The target is an ACT domain-containing protein.

Target sequence: MARTQIVKVDERGRVLIPLYARNALSIGTGTPLLLVVDQEQKNLVMTPITEKARLATIRVLLQDVPGALAKAAQFVAEHGVDLVMSESRTLSRGRTAEWTAVADFSKTKLAPKKMAELIVKKGIAAKAEAKEMKQ

Starting minibinder: RRIVVRLRVRVRFPDGSSFLIRASRDEDGNILLRMFNGRNRFRRPFRRVDLPLDKDRGPAFELFEYVRSFIDALARRFGGDPEIDVELD

A model of the two together, with the target as the first chain:
Amino acid sequence: MARTQIVKVDERGRVLIPLYARNALSIGTGTPLLLVVDQEQKNLVMTPITEKARLATIRVLLQDVPGALAKAAQFVAEHGVDLVMSESRTLSRGRTAEWTAVADFSKTKLAPKKMAELIVKKGIAAKAEAKEMKQ
Amino acid sequence: RRIVVRLRVRVRFPDGSSFLIRASRDEDGNILLRMFNGRNRFRRPFRRVDLPLDKDRGPAFELFEYVRSFIDALARRFGGDPEIDVELD
């Protein structure tokens, strides 16, 4: 049975992560956490990340077809970029979809902005952006 | 809009990387696919599950094939073909 505890958000929007959770996940002072909000499930997830990670967000405008996402994901993976999280969502049925991802560039020399430029240059997508996440 | 099928897919690659994928398809055919690194979130044993391709080609199979193409695109980075565990929601 998983441990559960009710925690309350204070007047400044903070919540205390209970000690047992901090110990179980090796979370200490200064440990960076990736926060992901899932509006459909009405929850959020916090995941510890290493300080050596070089996280960036990638946003790609794809055609709304299954091969487009696979091609974009393959391109990113072939360049040694690790996907930490990924979301693909239809924007206009049968026309466009948006692919957003959080990716770790720590194992590649390729800059996130260069990755985005190559995605467009190679015709994988009409638009692409990438931005390093500030730790 | 109404969701007609949801899948929860657990993936473990040969290098030990693992992911949780949630995918859904609504009544209009719109797809939402969301993937998270599962290394710290996933403790249940993986089992191999094959969907019966020749018996069920409905929305669940179509959504899984969409998810599968995404997973296959990642396989080269993570050491090859993964173990996959699929649940319908």
């Amino acid at each position: 049975m998983a441990r559960t505890q009710i925690v309350k958000v204070d007047e400044r929007g903070r919540v205390l992560i209970p000690l047992y959770a901090r110990n179980a996940l090796s979370i200490g002072t200064g440990t960076p956490l990736l926060l992901v909000v899932d509006q459909e499930q009405k929850n959020l997830v916090m995941t510890p990340i290493t300080e050596k990670a070089r996280l960036a967000t990638i946003r790609v405008l794809l055609q709304d077809v299954p091969g487009a996402l696979a091609k974009a994901a393959q391109f990113v993976a072939e360049h040694g970029v690790d996907l930490v999280m990924s979301e693909s969502r239809t924007l206009s049925r049968g026309r466009t979809a948006e692919w957003t991802a959080v990716a770790d560039f720590s194992k590649t020399k390729l800059a996130p902005k260069k990755m985005a430029e190559l995605i467009v240059k190679k015709g994988i997508a009409a638009k692409a952006e990438a931005k390093e996440m500030k730790q | 809009r109404r969701i007609v099928v949801r899948l929860r897919v657990r993936v473990r690659f040969p290098d030990g990387s693992s992911f949780l994928i949630r995918a859904s398809r609504d009544e209009d055919g719109n797809i939402l696919l969301r993937m998270f690194n599962g290394r710290n979130r996933f403790r249940r044993p993986f089992r191999r599950v094959d969907l019966p391709l020749d018996k069920d080609r409905g929305p669940a199979f179509e959504l899984f094939e969409y998810v599968r193409s995404f997973i296959d695109a990642l396989a080269r980075r993570f050491g090859g073909d993964p173990e996959i565990d699929v649940e319908l929601d």

However plausible they look, the structures and binding effects that follow are computed predictions, not measurements.

We begin with Tyr66Arg, on the binder's helix, where the tyrosine rests against the target's Pro66 and Leu69. The mutant outperforms the starting design in silico and becomes the running best. Arginine gives up Leu69 but keeps Pro66, adds Val65 and forms a salt bridge with the target's Asp64, the likely source of the gain.

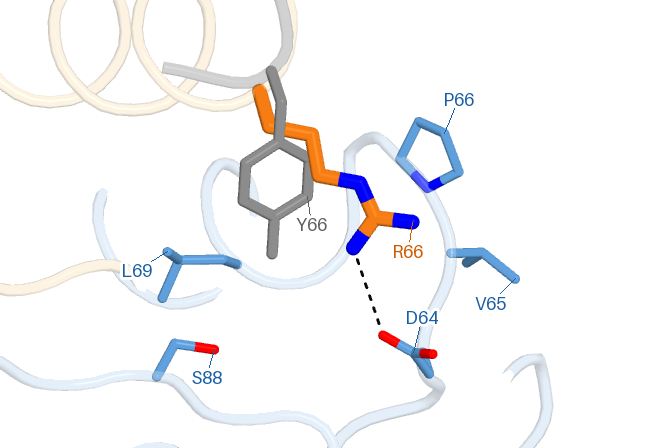
Tyr66Arg, with the old side chain in gray, the new one in orange, and target Asp64, Val65, Pro66 and Leu69 in blue. Throughout, dashed lines are the polar contacts of just the one model drawn; the text counts only contacts that most of the models share.

Arg66Lys swaps that arginine, with its bridge to Asp64, for another positive residue. In silico, it underperforms by a wide margin. Lysine only grazes the target's Pro66, and the bridge is gone. Charge alone seems insufficient without arginine's longer reach and broad, hydrogen-bonding tip.

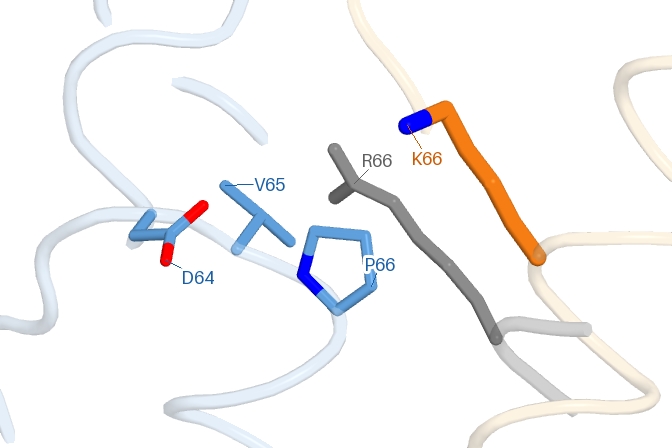
Arg66Lys beside target Asp64, Val65 and Pro66.

Farther along the helix, Ala73Asn replaces an alanine nestled against the target's Ala70, Ala73 and Gln74. This mutant heavily underperforms the running best. No reliable bound arrangement emerges, so we can only infer that a larger, polar group fits poorly where the two helices meet.

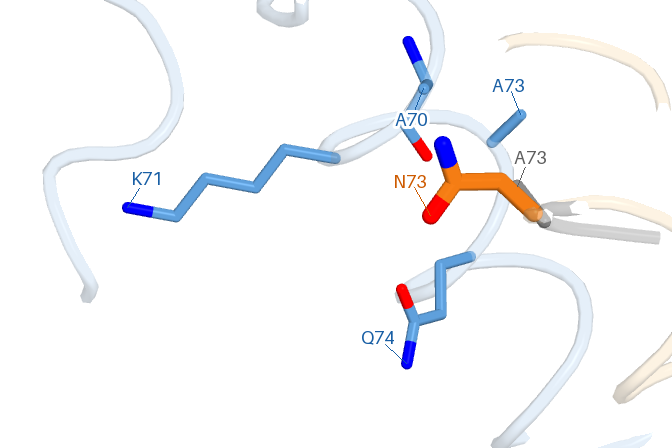
Ala73Asn, laid onto the earlier design's pose, with target Ala70, Ala73 and Gln74.

Leu32Glu takes us to the binder's third strand, where leucine lies across the target's Glu87 and Arg89. It underperforms severely in silico, and its placement on the target is uncertain. Glutamate could pair with Arg89, but repulsion from Glu87 and the loss of nonpolar packing may outweigh that.

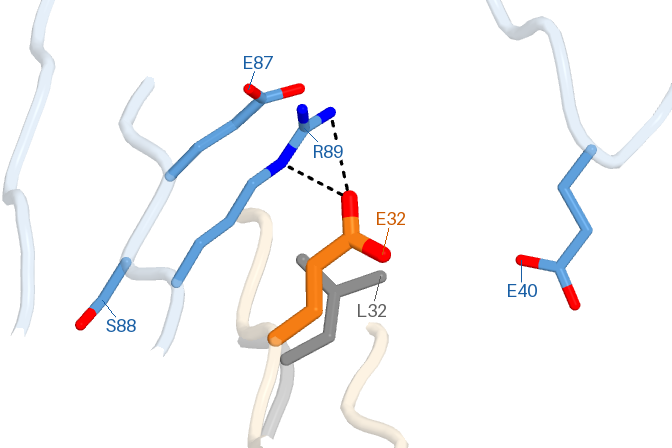
Leu32Glu near target Glu40, Glu87 and Arg89.

Back on the helix, Arg77Tyr changes a residue that touches the target's Ala77, hydrogen-bonds to the Gly80 backbone and bridges to Asp82, though it also sits near positive Lys107. The mutant greatly underperforms, with no dependable model of the complex. Losing the salt bridge probably costs more than easing the repulsion saves.

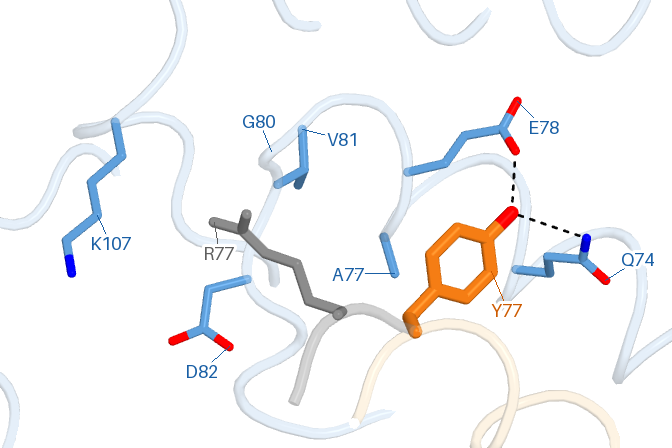
Arg77Tyr among target Ala77, Gly80, Asp82 and Lys107.

Ala73Pro returns to the alanine facing the target's Ala70, Ala73 and Gln74. It underperforms in silico. Proline keeps only Ala70, and the binder's Arg77 loses its bridge to Asp82. Lacking a backbone amide hydrogen, proline may distort the helix.

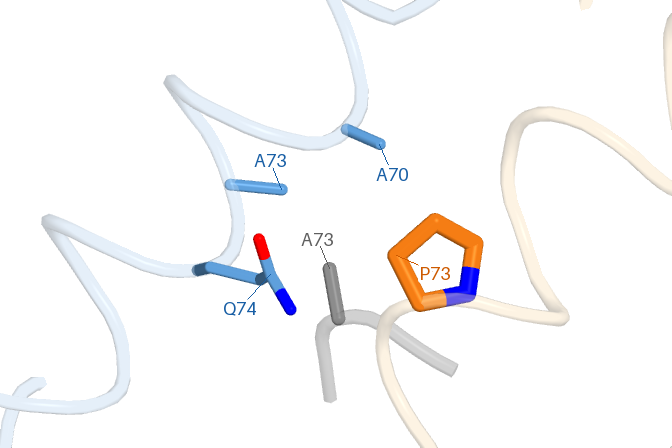
Ala73Pro opposite target Ala70, Ala73 and Gln74.

Now consider Met35Tyr, on the third strand. Methionine leans on the target's Leu83 and Ser86 and pairs with the Ser86 backbone. Here the mutant underperforms the running best. Tyrosine preserves the backbone bond and the Leu83 contact, but its packing shifts from Ser86 to Met85. A rigid ring may fit less comfortably than a flexible chain.

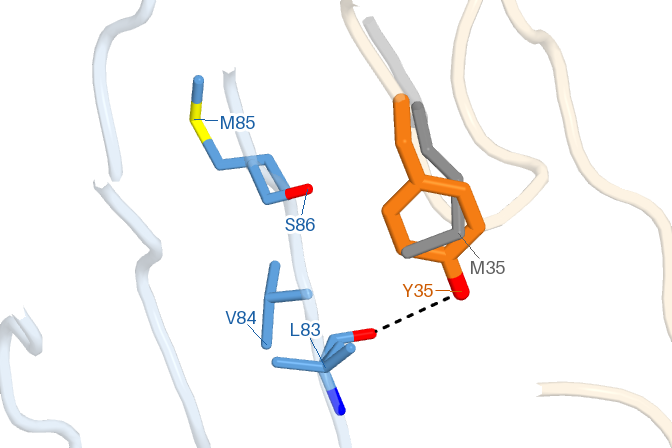
Met35Tyr alongside target Leu83, Met85 and Ser86.

On the same strand, Leu33Ile alters a residue that touches the target's Leu69 and shares a backbone hydrogen bond with Ser88. It outperforms in silico, so we carry it forward with Arg66. Isoleucine makes the same contacts, while the binder's Met35 picks up the target's Met85. Side chains branched at the beta carbon favor strands, which may steady this one.

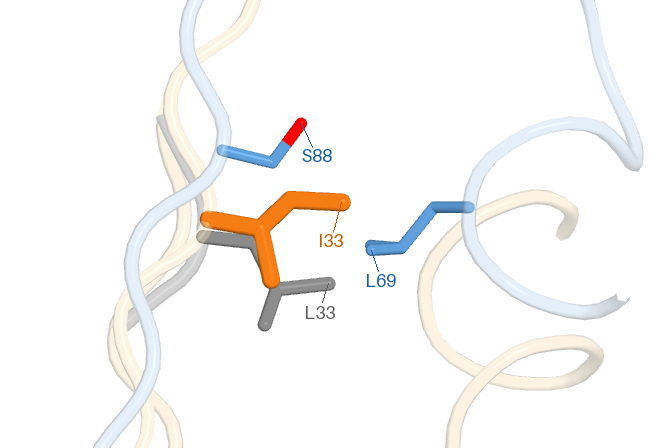
Leu33Ile with target Leu69 and Ser88.

Met35Arg puts a charge where methionine now meets the target's Leu83, Met85 and Ser86. It underperforms the new running best dramatically and cannot be placed with confidence. Burying a charge against this largely nonpolar patch is presumably costly.

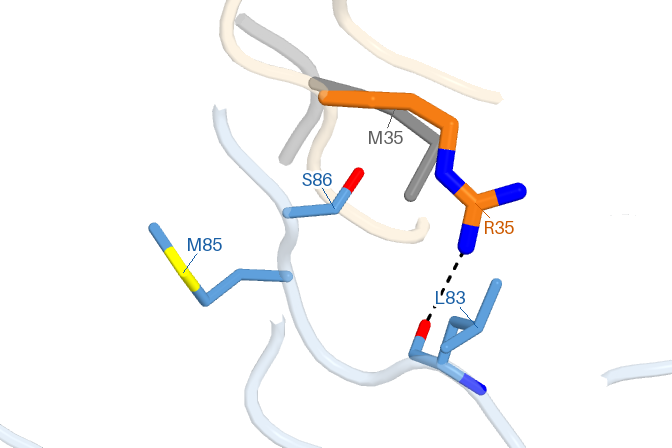
Met35Arg next to target Leu83, Met85 and Ser86.

Arg39Lys sits in a binder loop, where arginine just brushes the target's Thr47. The mutant comes out about level in silico and is not kept. Lysine finds no lasting partner, suggesting that this position contributes little.

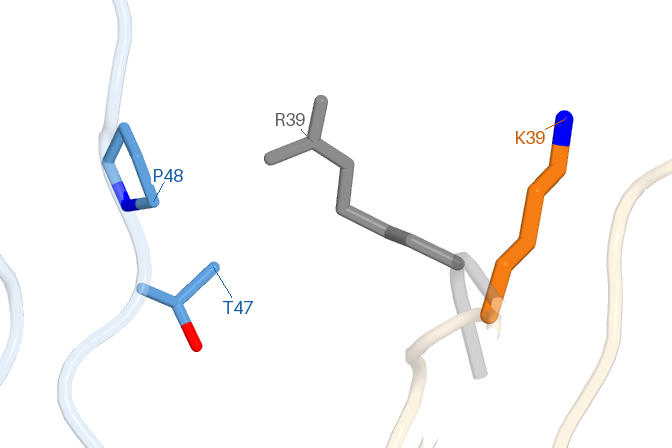
Arg39Lys near target Thr47 and Pro48.

Met35Ile offers a branched, nonpolar replacement for the methionine lying against the target's Leu83, Met85 and Ser86. This one underperforms. The backbone bond to Ser86 survives, but the side-chain packing disappears. Isoleucine suits a strand, yet it seems to lack the reach needed here.

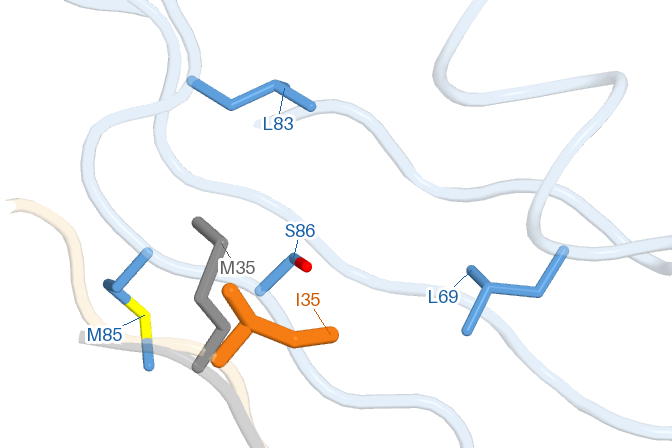
Met35Ile with target Leu69, Leu83, Met85 and Ser86.

Asp28Glu lengthens an acidic loop residue in glancing contact with the target's Arg93. It roughly ties in silico, and aspartate stays. Glutamate also only skims Arg93, so the extra length apparently buys no firm salt bridge.

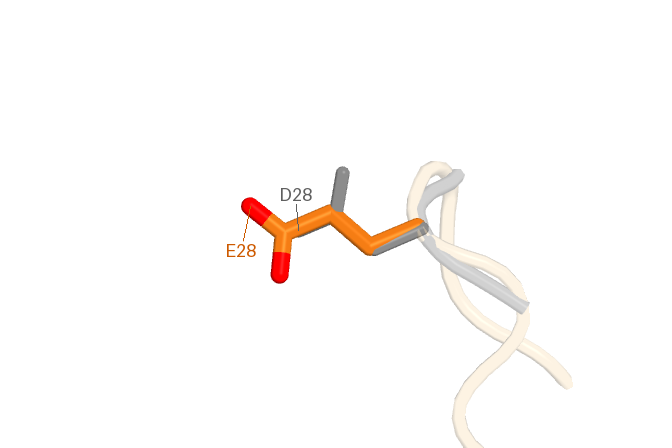
Asp28Glu, with no target residue close enough to be drawn.

Phe78Tyr adds a hydroxyl to a helix residue that has no consistent contact with the target. The mutant outperforms the running best in silico, and Tyr78 joins Arg66 and Ile33. Tyrosine lies against the target's Asp82 and hydrogen-bonds to it, while the binder's Asn37 and Phe70 gain contacts with the target's Leu83. Together these probably outweigh some packing lost by the binder's Ile33 and Met35.

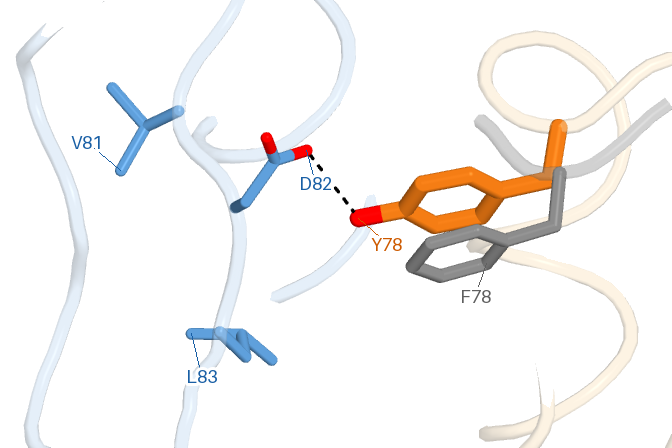
Phe78Tyr beside target Val81, Asp82 and Leu83.

Arg34Thr replaces a third-strand arginine that forms salt bridges with the target's Asp38 and Glu87. Computed performance hardly moves, and we retain arginine. Threonine simply rests against Glu87. Perhaps the bridges are worth little in competition with water, or threonine's preference for strands compensates.

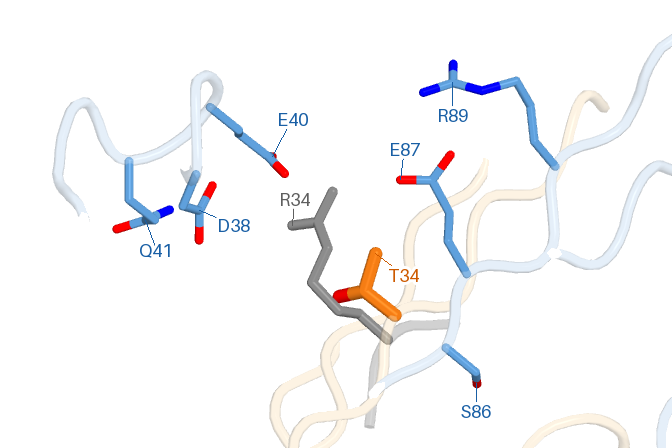
Arg34Thr among target Asp38, Glu87 and Arg89.

With Tyr78Leu, an aliphatic side chain replaces the tyrosine bonded to the target's Asp82. In silico, the mutant underperforms sharply. Leucine has no stable hold on the target. That supports a role for the hydroxyl, although the aromatic ring may matter too.

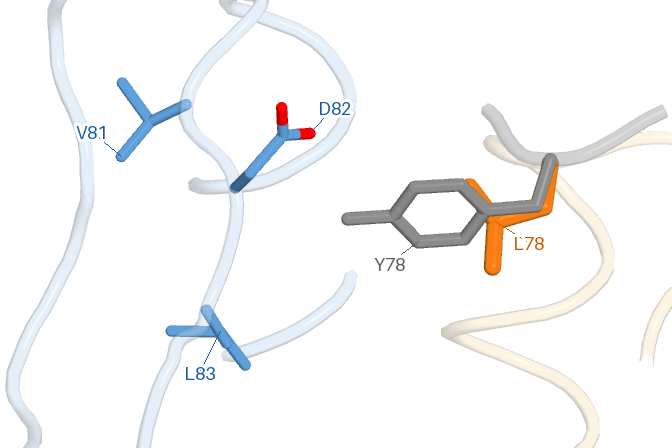
Tyr78Leu with target Val81, Asp82 and Leu83.

Ser69Trp puts a large ring on the helix, where serine scarcely reaches the target's Ala70. It performs about as well as the running best and is set aside. Tryptophan settles against the target's Pro66 and Gly67, but the added contact brings no evident benefit.

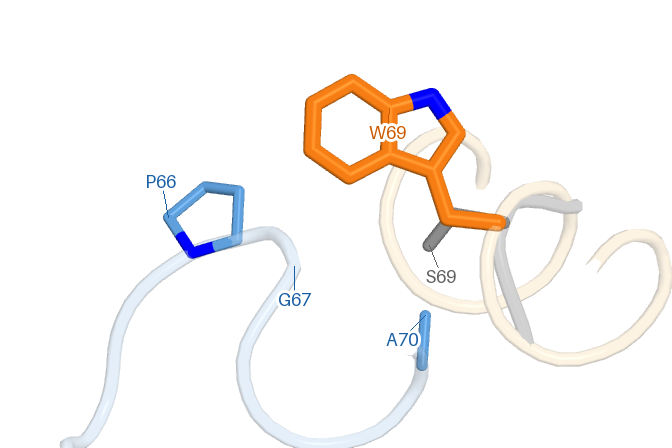
Ser69Trp near target Pro66, Gly67 and Ala70.

Ile31Val trims a third-strand residue whose backbone hydrogen-bonds with the target's Thr90. The result is essentially a draw in silico, so isoleucine remains. Valine keeps those bonds, probably because they depend on the main chain and both residues suit a strand.

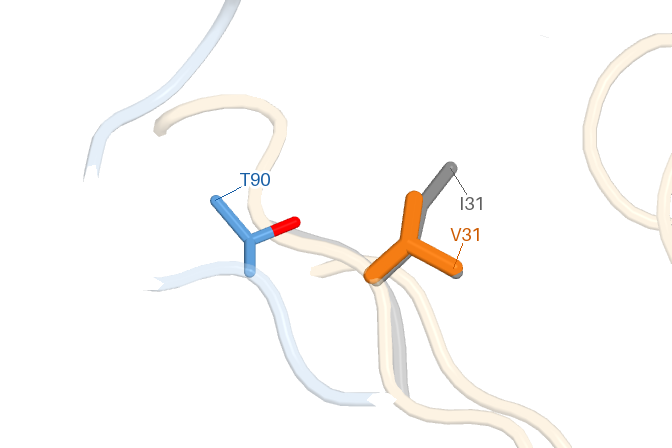
Ile31Val opposite target Thr90.

Leu74Trp enlarges a helix residue that lightly touches the target's Ala73, Ala77 and Leu83. The mutant is on a par with the running best, which stands. Tryptophan presses more fully against those residues, while the binder's Ala73 trades one target contact for another. The contacts do not explain why fuller packing yields no gain.

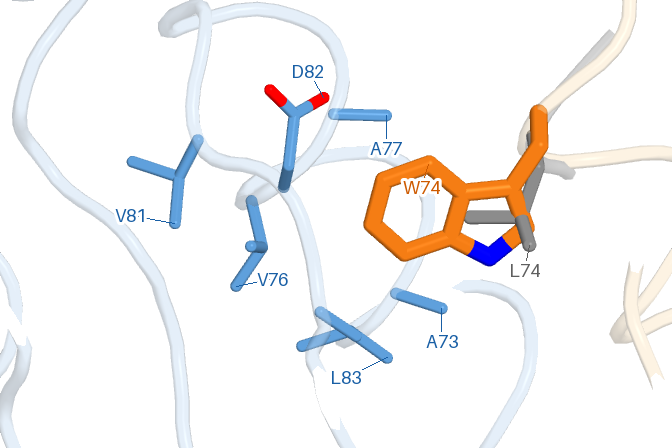
Leu74Trp facing target Ala73, Ala77 and Leu83.

The best design overall is therefore Leu33Ile + Tyr66Arg + Phe78Tyr, which far outperforms the starting design in silico and has a confidently predicted interface.

Final sequence: RRIVVRLRVRVRFPDGSSFLIRASRDEDGNILIRMFNGRNRFRRPFRRVDLPLDKDRGPAFELFERVRSFIDALARRYGGDPEIDVELD

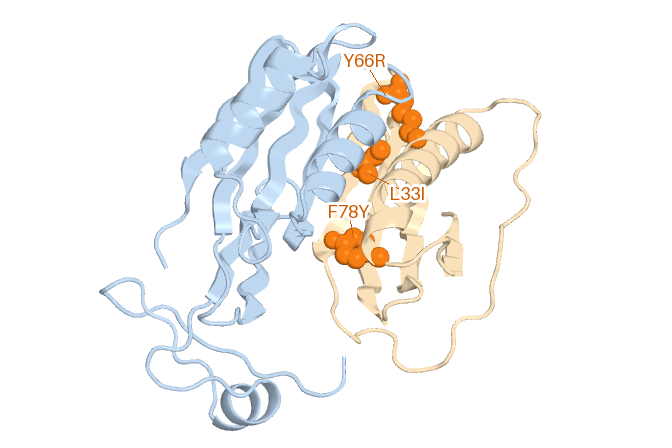
The final complex, with the target in pale blue, the binder in pale orange, and the side chains of Ile33, Arg66 and Tyr78 as orange spheres.

So what does this target want? The predictions favor a binder strand whose backbone, at positions 31, 33, 35 and 37, pairs with the target's Thr90, Ser88, Ser86 and Val84. Along that strand they prefer nonpolar leucine at 32, beta-branched isoleucine at 33 and flexible, uncharged methionine at 35.

On the binder's helix, they favor a nonpolar middle, with Phe70 and a small Ala73 against the target's helix, flanked by polar anchors. Arg66 reaches the target's Asp64 on one side, and Arg77 and Tyr78 share its Asp82 on the other.

The changes to avoid, by these predictions, are an acid at binder position 32, a ring, charge or shorter branched chain at 35, lysine at 66, asparagine or proline at 73, and the loss of either partner for Asp82. Extra bulk at 69 or 74 adds contact without improving predicted binding.